Interviewer: The target is a lipid/polyisoprenoid-binding YceI-like domain-containing protein from Flavobacteriaceae: MKNKLLIALVFLMVITTMTQAQHKLIFQTTSELKIDGTSTVSDWTVNASDIKGDLVLLKGFKPKEAGSLYATLTLSFPVEKMESGRGPIMNNKIKSALKSDEHPNVIYNSSENKIIAINDSSFILTSIGIVEVAGVKKPMEVNLNCTYDKKRQTLVMEGEQNLTMSMFQIEKPTAFFGKLQTMDALKVSFKIHANKK

The starting nanobody is: QVQLQESGGGLVQAGGSLRLSCAGSGRTDLIDVMAWFRQAPGKEREFVSSIWVRSGSTVYRDSVKGRFTIARDNAANAVYLQMNSLKPEDTAVYYCAAAVGPPLEEYWGQGTQVTVSS

The predicted pose of the binder on its target:
Amino acid sequence: MKNKLLIALVFLMVITTMTQAQHKLIFQTTSELKIDGTSTVSDWTVNASDIKGDLVLLKGFKPKEAGSLYATLTLSFPVEKMESGRGPIMNNKIKSALKSDEHPNVIYNSSENKIIAINDSSFILTSIGIVEVAGVKKPMEVNLNCTYDKKRQTLVMEGEQNLTMSMFQIEKPTAFFGKLQTMDALKVSFKIHANKK
Amino acid sequence: QVQLQESGGGLVQAGGSLRLSCAGSGRTDLIDVMAWFRQAPGKEREFVSSIWVRSGSTVYRDSVKGRFTIARDNAANAVYLQMNSLKPEDTAVYYCAAAVGPPLEEYWGQGTQVTVSS
């Protein structure tokens, strides 16, 4: 009888700790994403803006714990806001290549997230999920270098991802009967600022 | 977004010289490479020469090296092809082209006829 009461009391305390409120870190408008590529004529950069998303933690945030993070990570940005730095005609060509009328956003949704602690305020987040570009969905593993400011409850996530145009069935541009080529390889770089809701 | 117009074509005797001009209009500030191509009757369009706008680097088809010179006048938004020691096999329609990127885009002129008589 006493042992069953003690076990029930411990079980109730474990249940109450498991029902802690969710923590939601919302992406701020200061977040940046750029796409770097090369060609036979020049290197190029396209910038995304209006980056939206969140990191939703199902348990309290504990950056020192290694292993699976019970969380969801979402990110999206509108193709309409992508900027080449070369004027509206070039920006419209990018929108057409990405089929923005039918697929207005680039979207990432995680299915699994893992943490590797570096120190008290820094960790690596490995996020596994699906990226959708121009209607093509691909599995993606993304490594994020994260810094958490506990006092301000702010998170900075930085990463790079190597992609290809052909991965998303985007035809690389050529010119002069193939003498000039846009290279298939892309590097996506991002810096995400997220604050507690 | 770029428009190109060739001029300076015509009839010339073998061994003679001719200077082609290509005037650009529109967003000529976006051009990365300017080039000349040519097309003889019944043949595919072939590369003649190119110039990289930023570096000034030039490339020539082997058969025109030492005879043809490409140059660009940034103030006039123009590219020139000086053709010396002309041969009958240089007879073609000559096209000016520009590459703008990224995404990489190409623009072509209407072409100008060059005829080299023996």

Designer: All structures and binding effects here are computed, and none is measured.

Interviewer: Numbering each chain sequentially, the first trial puts D32S/P103Q into the binder's CDR1 and CDR3. Neither original residue has reliable contacts, because the starting pose is uncertain. Does binding get worse or better?

Designer: Worse, the prediction says. The pose stays uncertain, and neither substitution can be singled out.

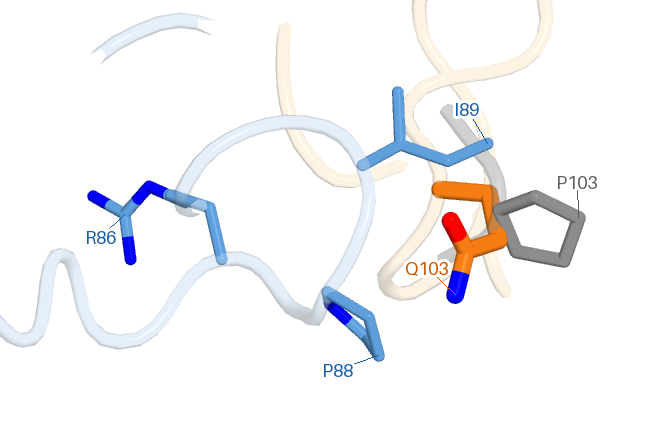
P103Q near target R86, P88 and I89, with the old binder overlaid on the new pose (old side chain gray, new orange, target residues blue). Throughout, dashed lines are the polar contacts of just the one model drawn; the text goes by what most predictions agree on, which may be fewer bonds.

Interviewer: Binder G101 and L104, in CDR3, also lack dependable contacts. Is G101K/L104F a weaker or stronger partner?

Designer: Weaker, as modelled. No trustworthy pose emerges to explain why.

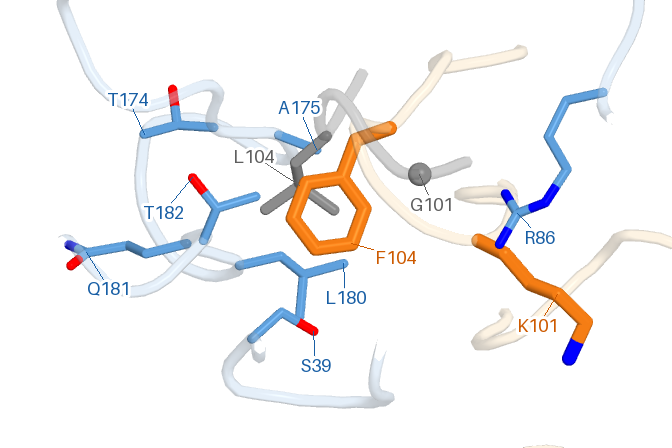
G101K/L104F with target residues including R86, T174 and L180.

Interviewer: Is L30R/D32S, in the binder's equally unplaced CDR1, an improvement or a regression over the baseline?

Designer: A predicted regression. The loop becomes more positive, but its contacts remain unknown.

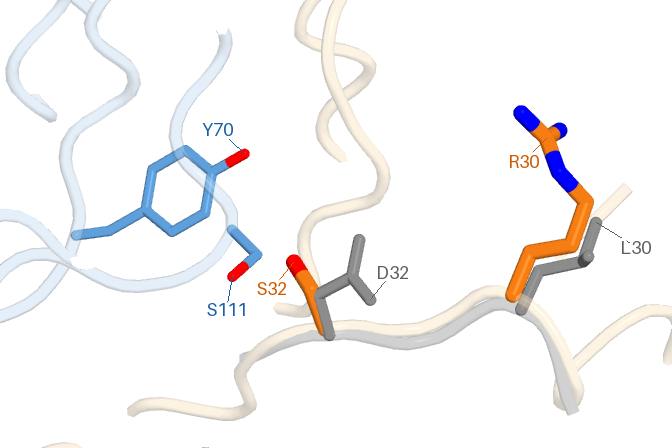
L30R/D32S near target Y70 and S111, with the old binder overlaid on the new pose.

Interviewer: A97L/P102E replaces two binder CDR3 residues with no established partners. Is it likely to gain or lose affinity?

Designer: It is expected to lose affinity. The docking is too doubtful to suggest a cause.

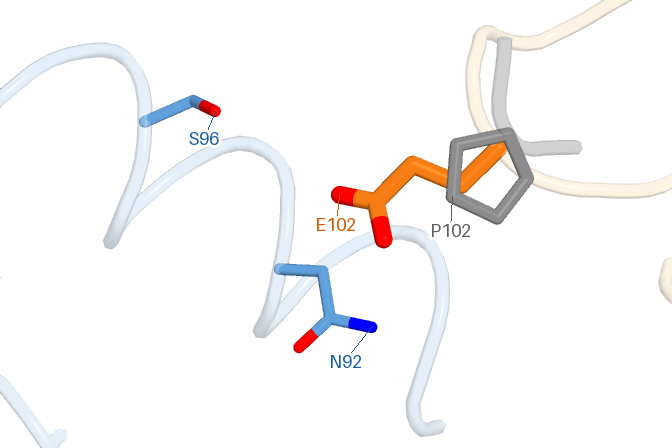
P102E near target N92 and S96, with the old binder superimposed.

Interviewer: Predict how D32E, lengthening the binder's unplaced aspartate, affects complex formation.

Designer: It is predicted to leave it about unchanged. E32 does settle against target V41, but the starting design remains the baseline.

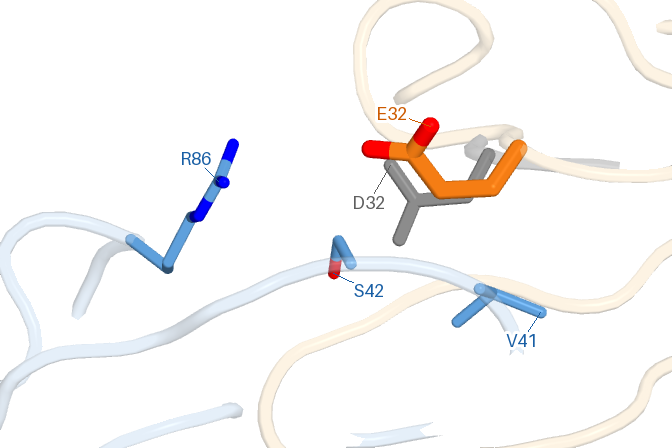
D32E with target V41, S42 and R86.

Interviewer: Binder P103 still has no defined partner. What does P103N do to affinity?

Designer: Lowers it, by prediction. Losing proline's rigid, nonpolar ring may matter, though there is no reliable pose to support that.

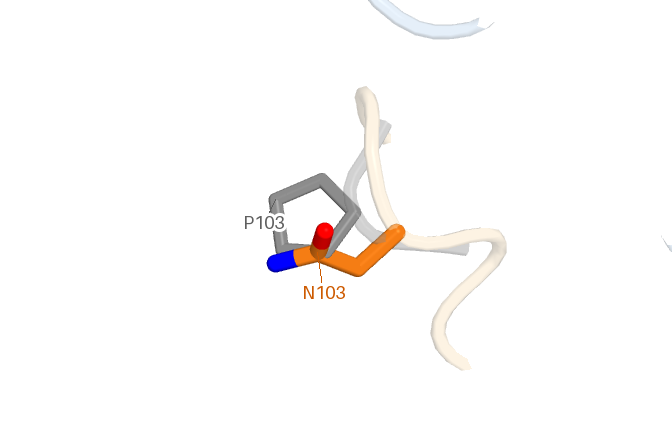
P103N with the old binder superimposed and no target residue close enough to draw.

Interviewer: Does binding get worse or better with D32I, which makes the binder's unplaced aspartate hydrophobic?

Designer: The prediction is worse, again without a settled pose. Since glutamate is tolerated and both serine-containing variants fall behind, negative charge may be useful here.

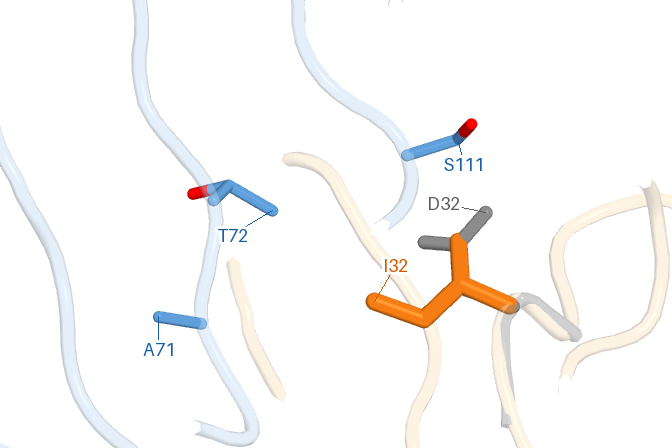
D32I near target A71, T72 and S111, with the old binder superimposed.

Interviewer: Binder W52, in CDR2, has no assignable contacts either. Is W52R a weaker or stronger partner?

Designer: Stronger, it appears from the prediction, and it becomes the baseline. The binder now takes a defined pose, with R52 hydrogen-bonding to the backbone of target T40 and V41. Arginine's reach and multiple donors probably suit this loop's carbonyls better than a bulky indole does.

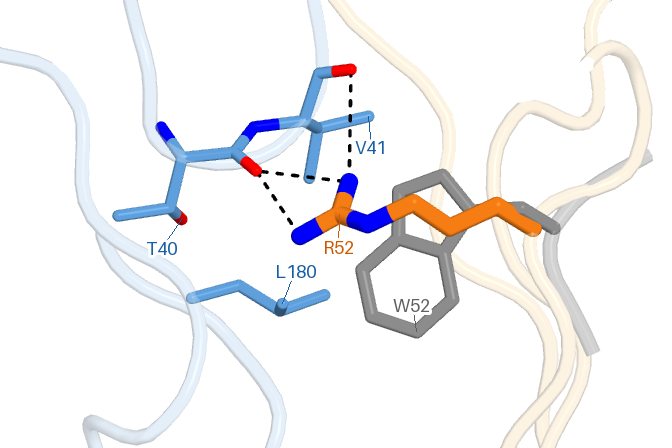
W52R with target T40, V41 and L180.

Interviewer: Binder D32 now rests against target V41 and forms a salt bridge with R86. Is D32E an improvement or a regression here?

Designer: Neither; it is computed to perform on par and is not kept. E32 preserves both interactions, so either acid seems to serve. Binder L30 picks up target M90, while binder Q1 leaves target I89.

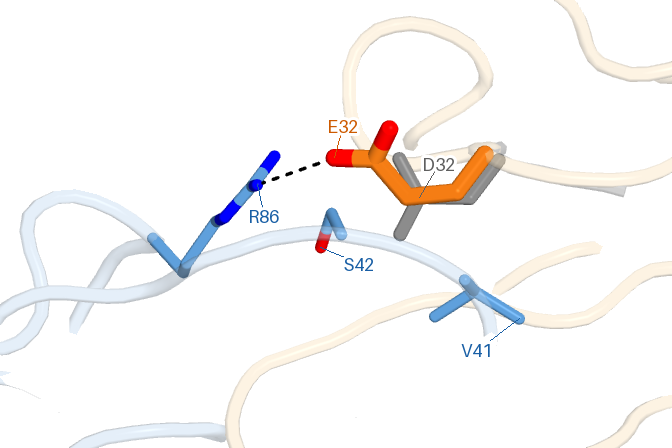
D32E beside target V41, S42 and R86.

Interviewer: D32E/P103W changes that same aspartate along with binder P103, which lies against M90 and K93 on a target helix. Is affinity likely to rise or fall?

Designer: A large gain is predicted, and both substitutions join the baseline. W103 retains those contacts, adds target W44, I94, A97, M165, P173 and T182, and hydrogen-bonds through its backbone to K93. E32 keeps its partners and adds a hydrogen bond to target S42, while the backbone of binder P102 bonds to target T182. Since D32E alone changes little, the likely driver is tryptophan filling a mostly hydrophobic pocket.

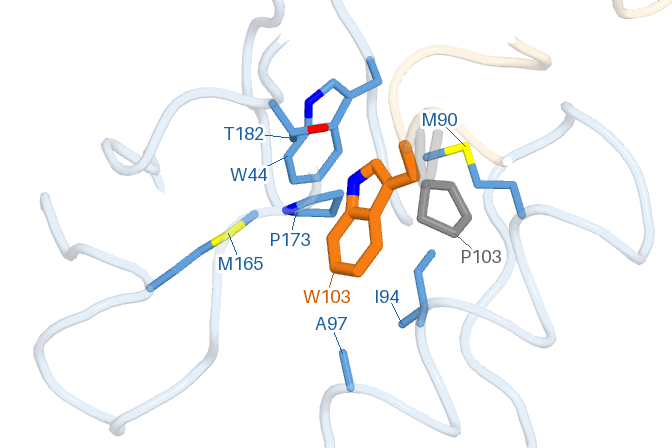
P103W among target residues including W44, M90, I94 and M165.

Interviewer: Binder R52 bonds to the target's T40 backbone and touches V41; binder L104 meets target V41, T174, L180 and Q181. How does R52A/L104I affect complex formation?

Designer: It is predicted to be strongly disfavoured. A52 makes no lasting contact, I104 trades target T174 for A175, and binder E105 loses its salt bridge to target K93. The missing arginine hydrogen bond is a plausible cause, but isoleucine's different branching could also contribute.

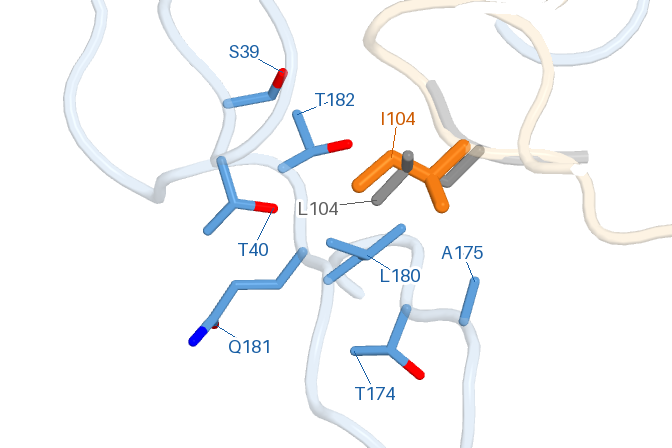
L104I with target residues including T174, A175, L180 and Q181.

Interviewer: Binder A99, in CDR3, touches target F176. What does A99V do to affinity?

Designer: Raises it in the model, so valine is carried forward. V99 reaches target L180 as well as F176, and binder W108 also gains contact with F176. The extra methyl groups probably tighten packing against this hydrophobic loop.

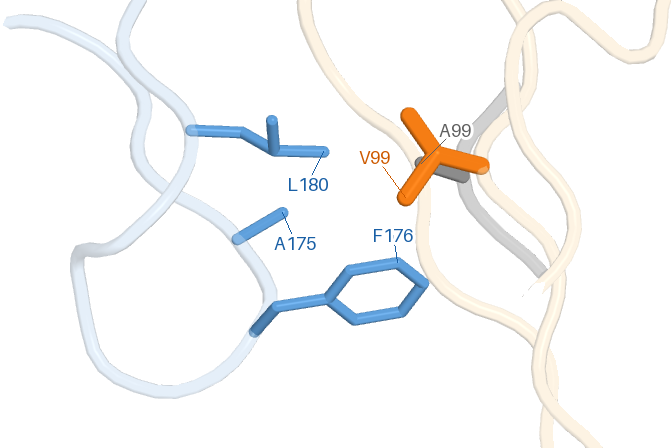
A99V with target A175, F176 and L180.

Interviewer: With binder V99 against target F176 and L180, does V99I make binding worse or better?

Designer: Most likely neither, by the prediction, so valine stays. I99 touches the same residues, suggesting that further bulk adds little. Binder V33 loses contact with target L180, and binder E105 its salt bridge to target K93, at no evident net cost.

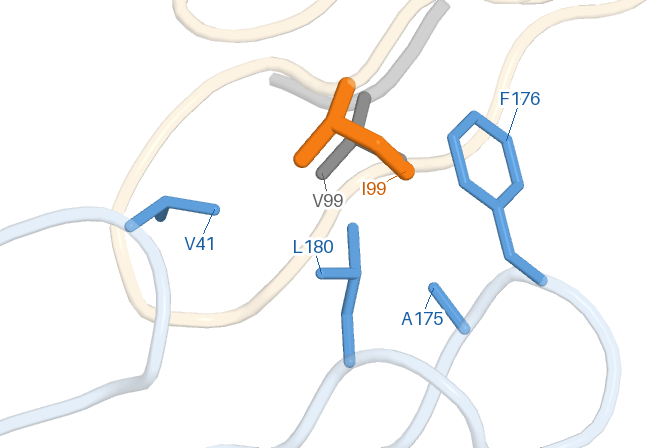
V99I with target V41, A175, F176 and L180.

Interviewer: Binder W103 occupies the pocket around target W44, M90 and I94. Does restoring proline with W103P give a weaker or stronger partner?

Designer: Far weaker, as computed. P103 touches only target P173. Binder P102 loses its packing against target R86 and M90, and binder E32 its bond to target S42. This isolates tryptophan's importance and suggests that it also steadies surrounding contacts.

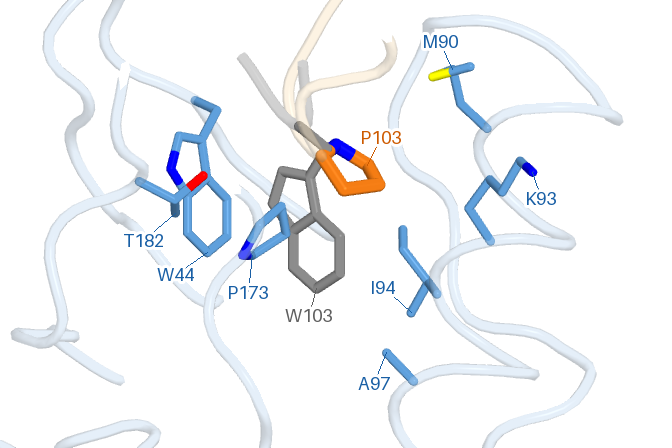
W103P with target residues including W44, M90 and P173.

Interviewer: Binder R54, in CDR2, only grazes target V41 and S42, while binder G101 brushes target V41 and R86. Is R54W/G101A an improvement or a regression?

Designer: A large predicted regression. W54 finds no stable partner. The A101 backbone bonds to target R86 and binder E105 gains packing against target K93, but binder W103 loses both its packing and its bond with K93. The bond from binder E32 to target S42 also goes. Replacing glycine may reshape CDR3, though the two substitutions' effects cannot be separated.

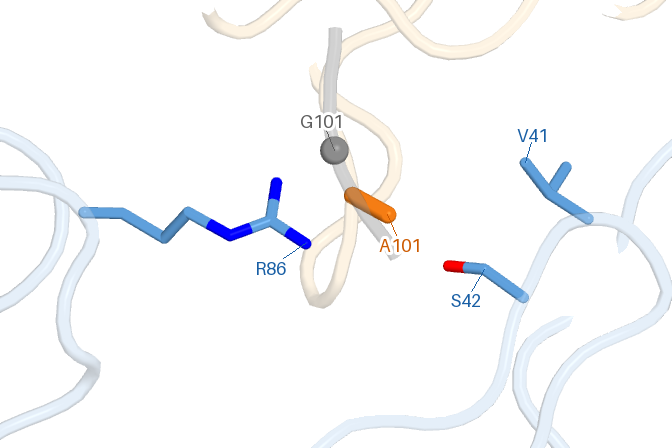
G101A with target V41, S42 and R86.

Interviewer: W103D puts an acid where the binder's tryptophan meets target W44, M90 and their pocket neighbours. Is it likely to gain or lose affinity?

Designer: It is expected to lose a great deal, and the pose becomes uncertain. Aspartate is probably too small to fill the pocket, and its charge would be costly to bury.

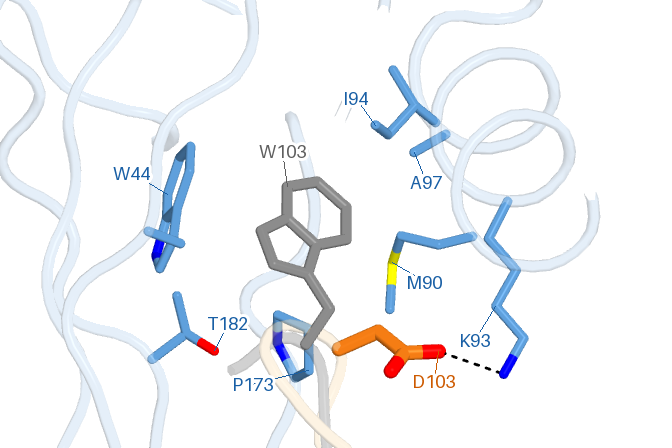
W103D with target residues including W44, M90, K93 and I94.

Interviewer: Which design comes out best overall?

Designer: The one carrying D32E/W52R/A99V/P103W, which has a confidently modelled interface and is predicted to bind far better than the start: QVQLQESGGGLVQAGGSLRLSCAGSGRTDLIEVMAWFRQAPGKEREFVSSIRVRSGSTVYRDSVKGRFTIARDNAANAVYLQMNSLKPEDTAVYYCAAVVGPWLEEYWGQGTQVTVSS

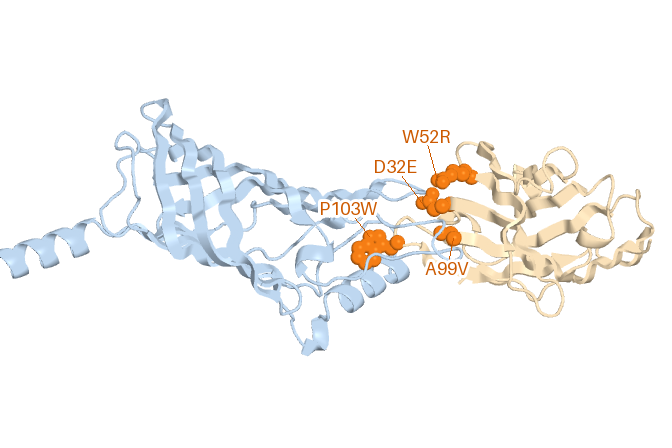
The final complex, with the target pale blue, the binder pale orange and side chains that differ from the start as orange spheres.

Interviewer: What does this target want from a binder?

Designer: Above all, the predictions favour tryptophan at binder position 103, filling the pocket lined by target W44, M90, I94 and M165. They also favour arginine at 52, bonding to the target's T40 backbone, and an acid at 32, pairing with target R86.

At binder position 99, valine or isoleucine suits target F176 and L180. That target loop also meets binder L104 and the framework aromatics F37, F47 and W108, though no trial isolates their contributions.

The predictions argue against proline or smaller polar residues at 103, removing the charge at 32, and tryptophan at 52. They also strongly disfavour R52A/L104I and R54W/G101A as pairs, the latter showing that residues with little direct contact are not necessarily free to change.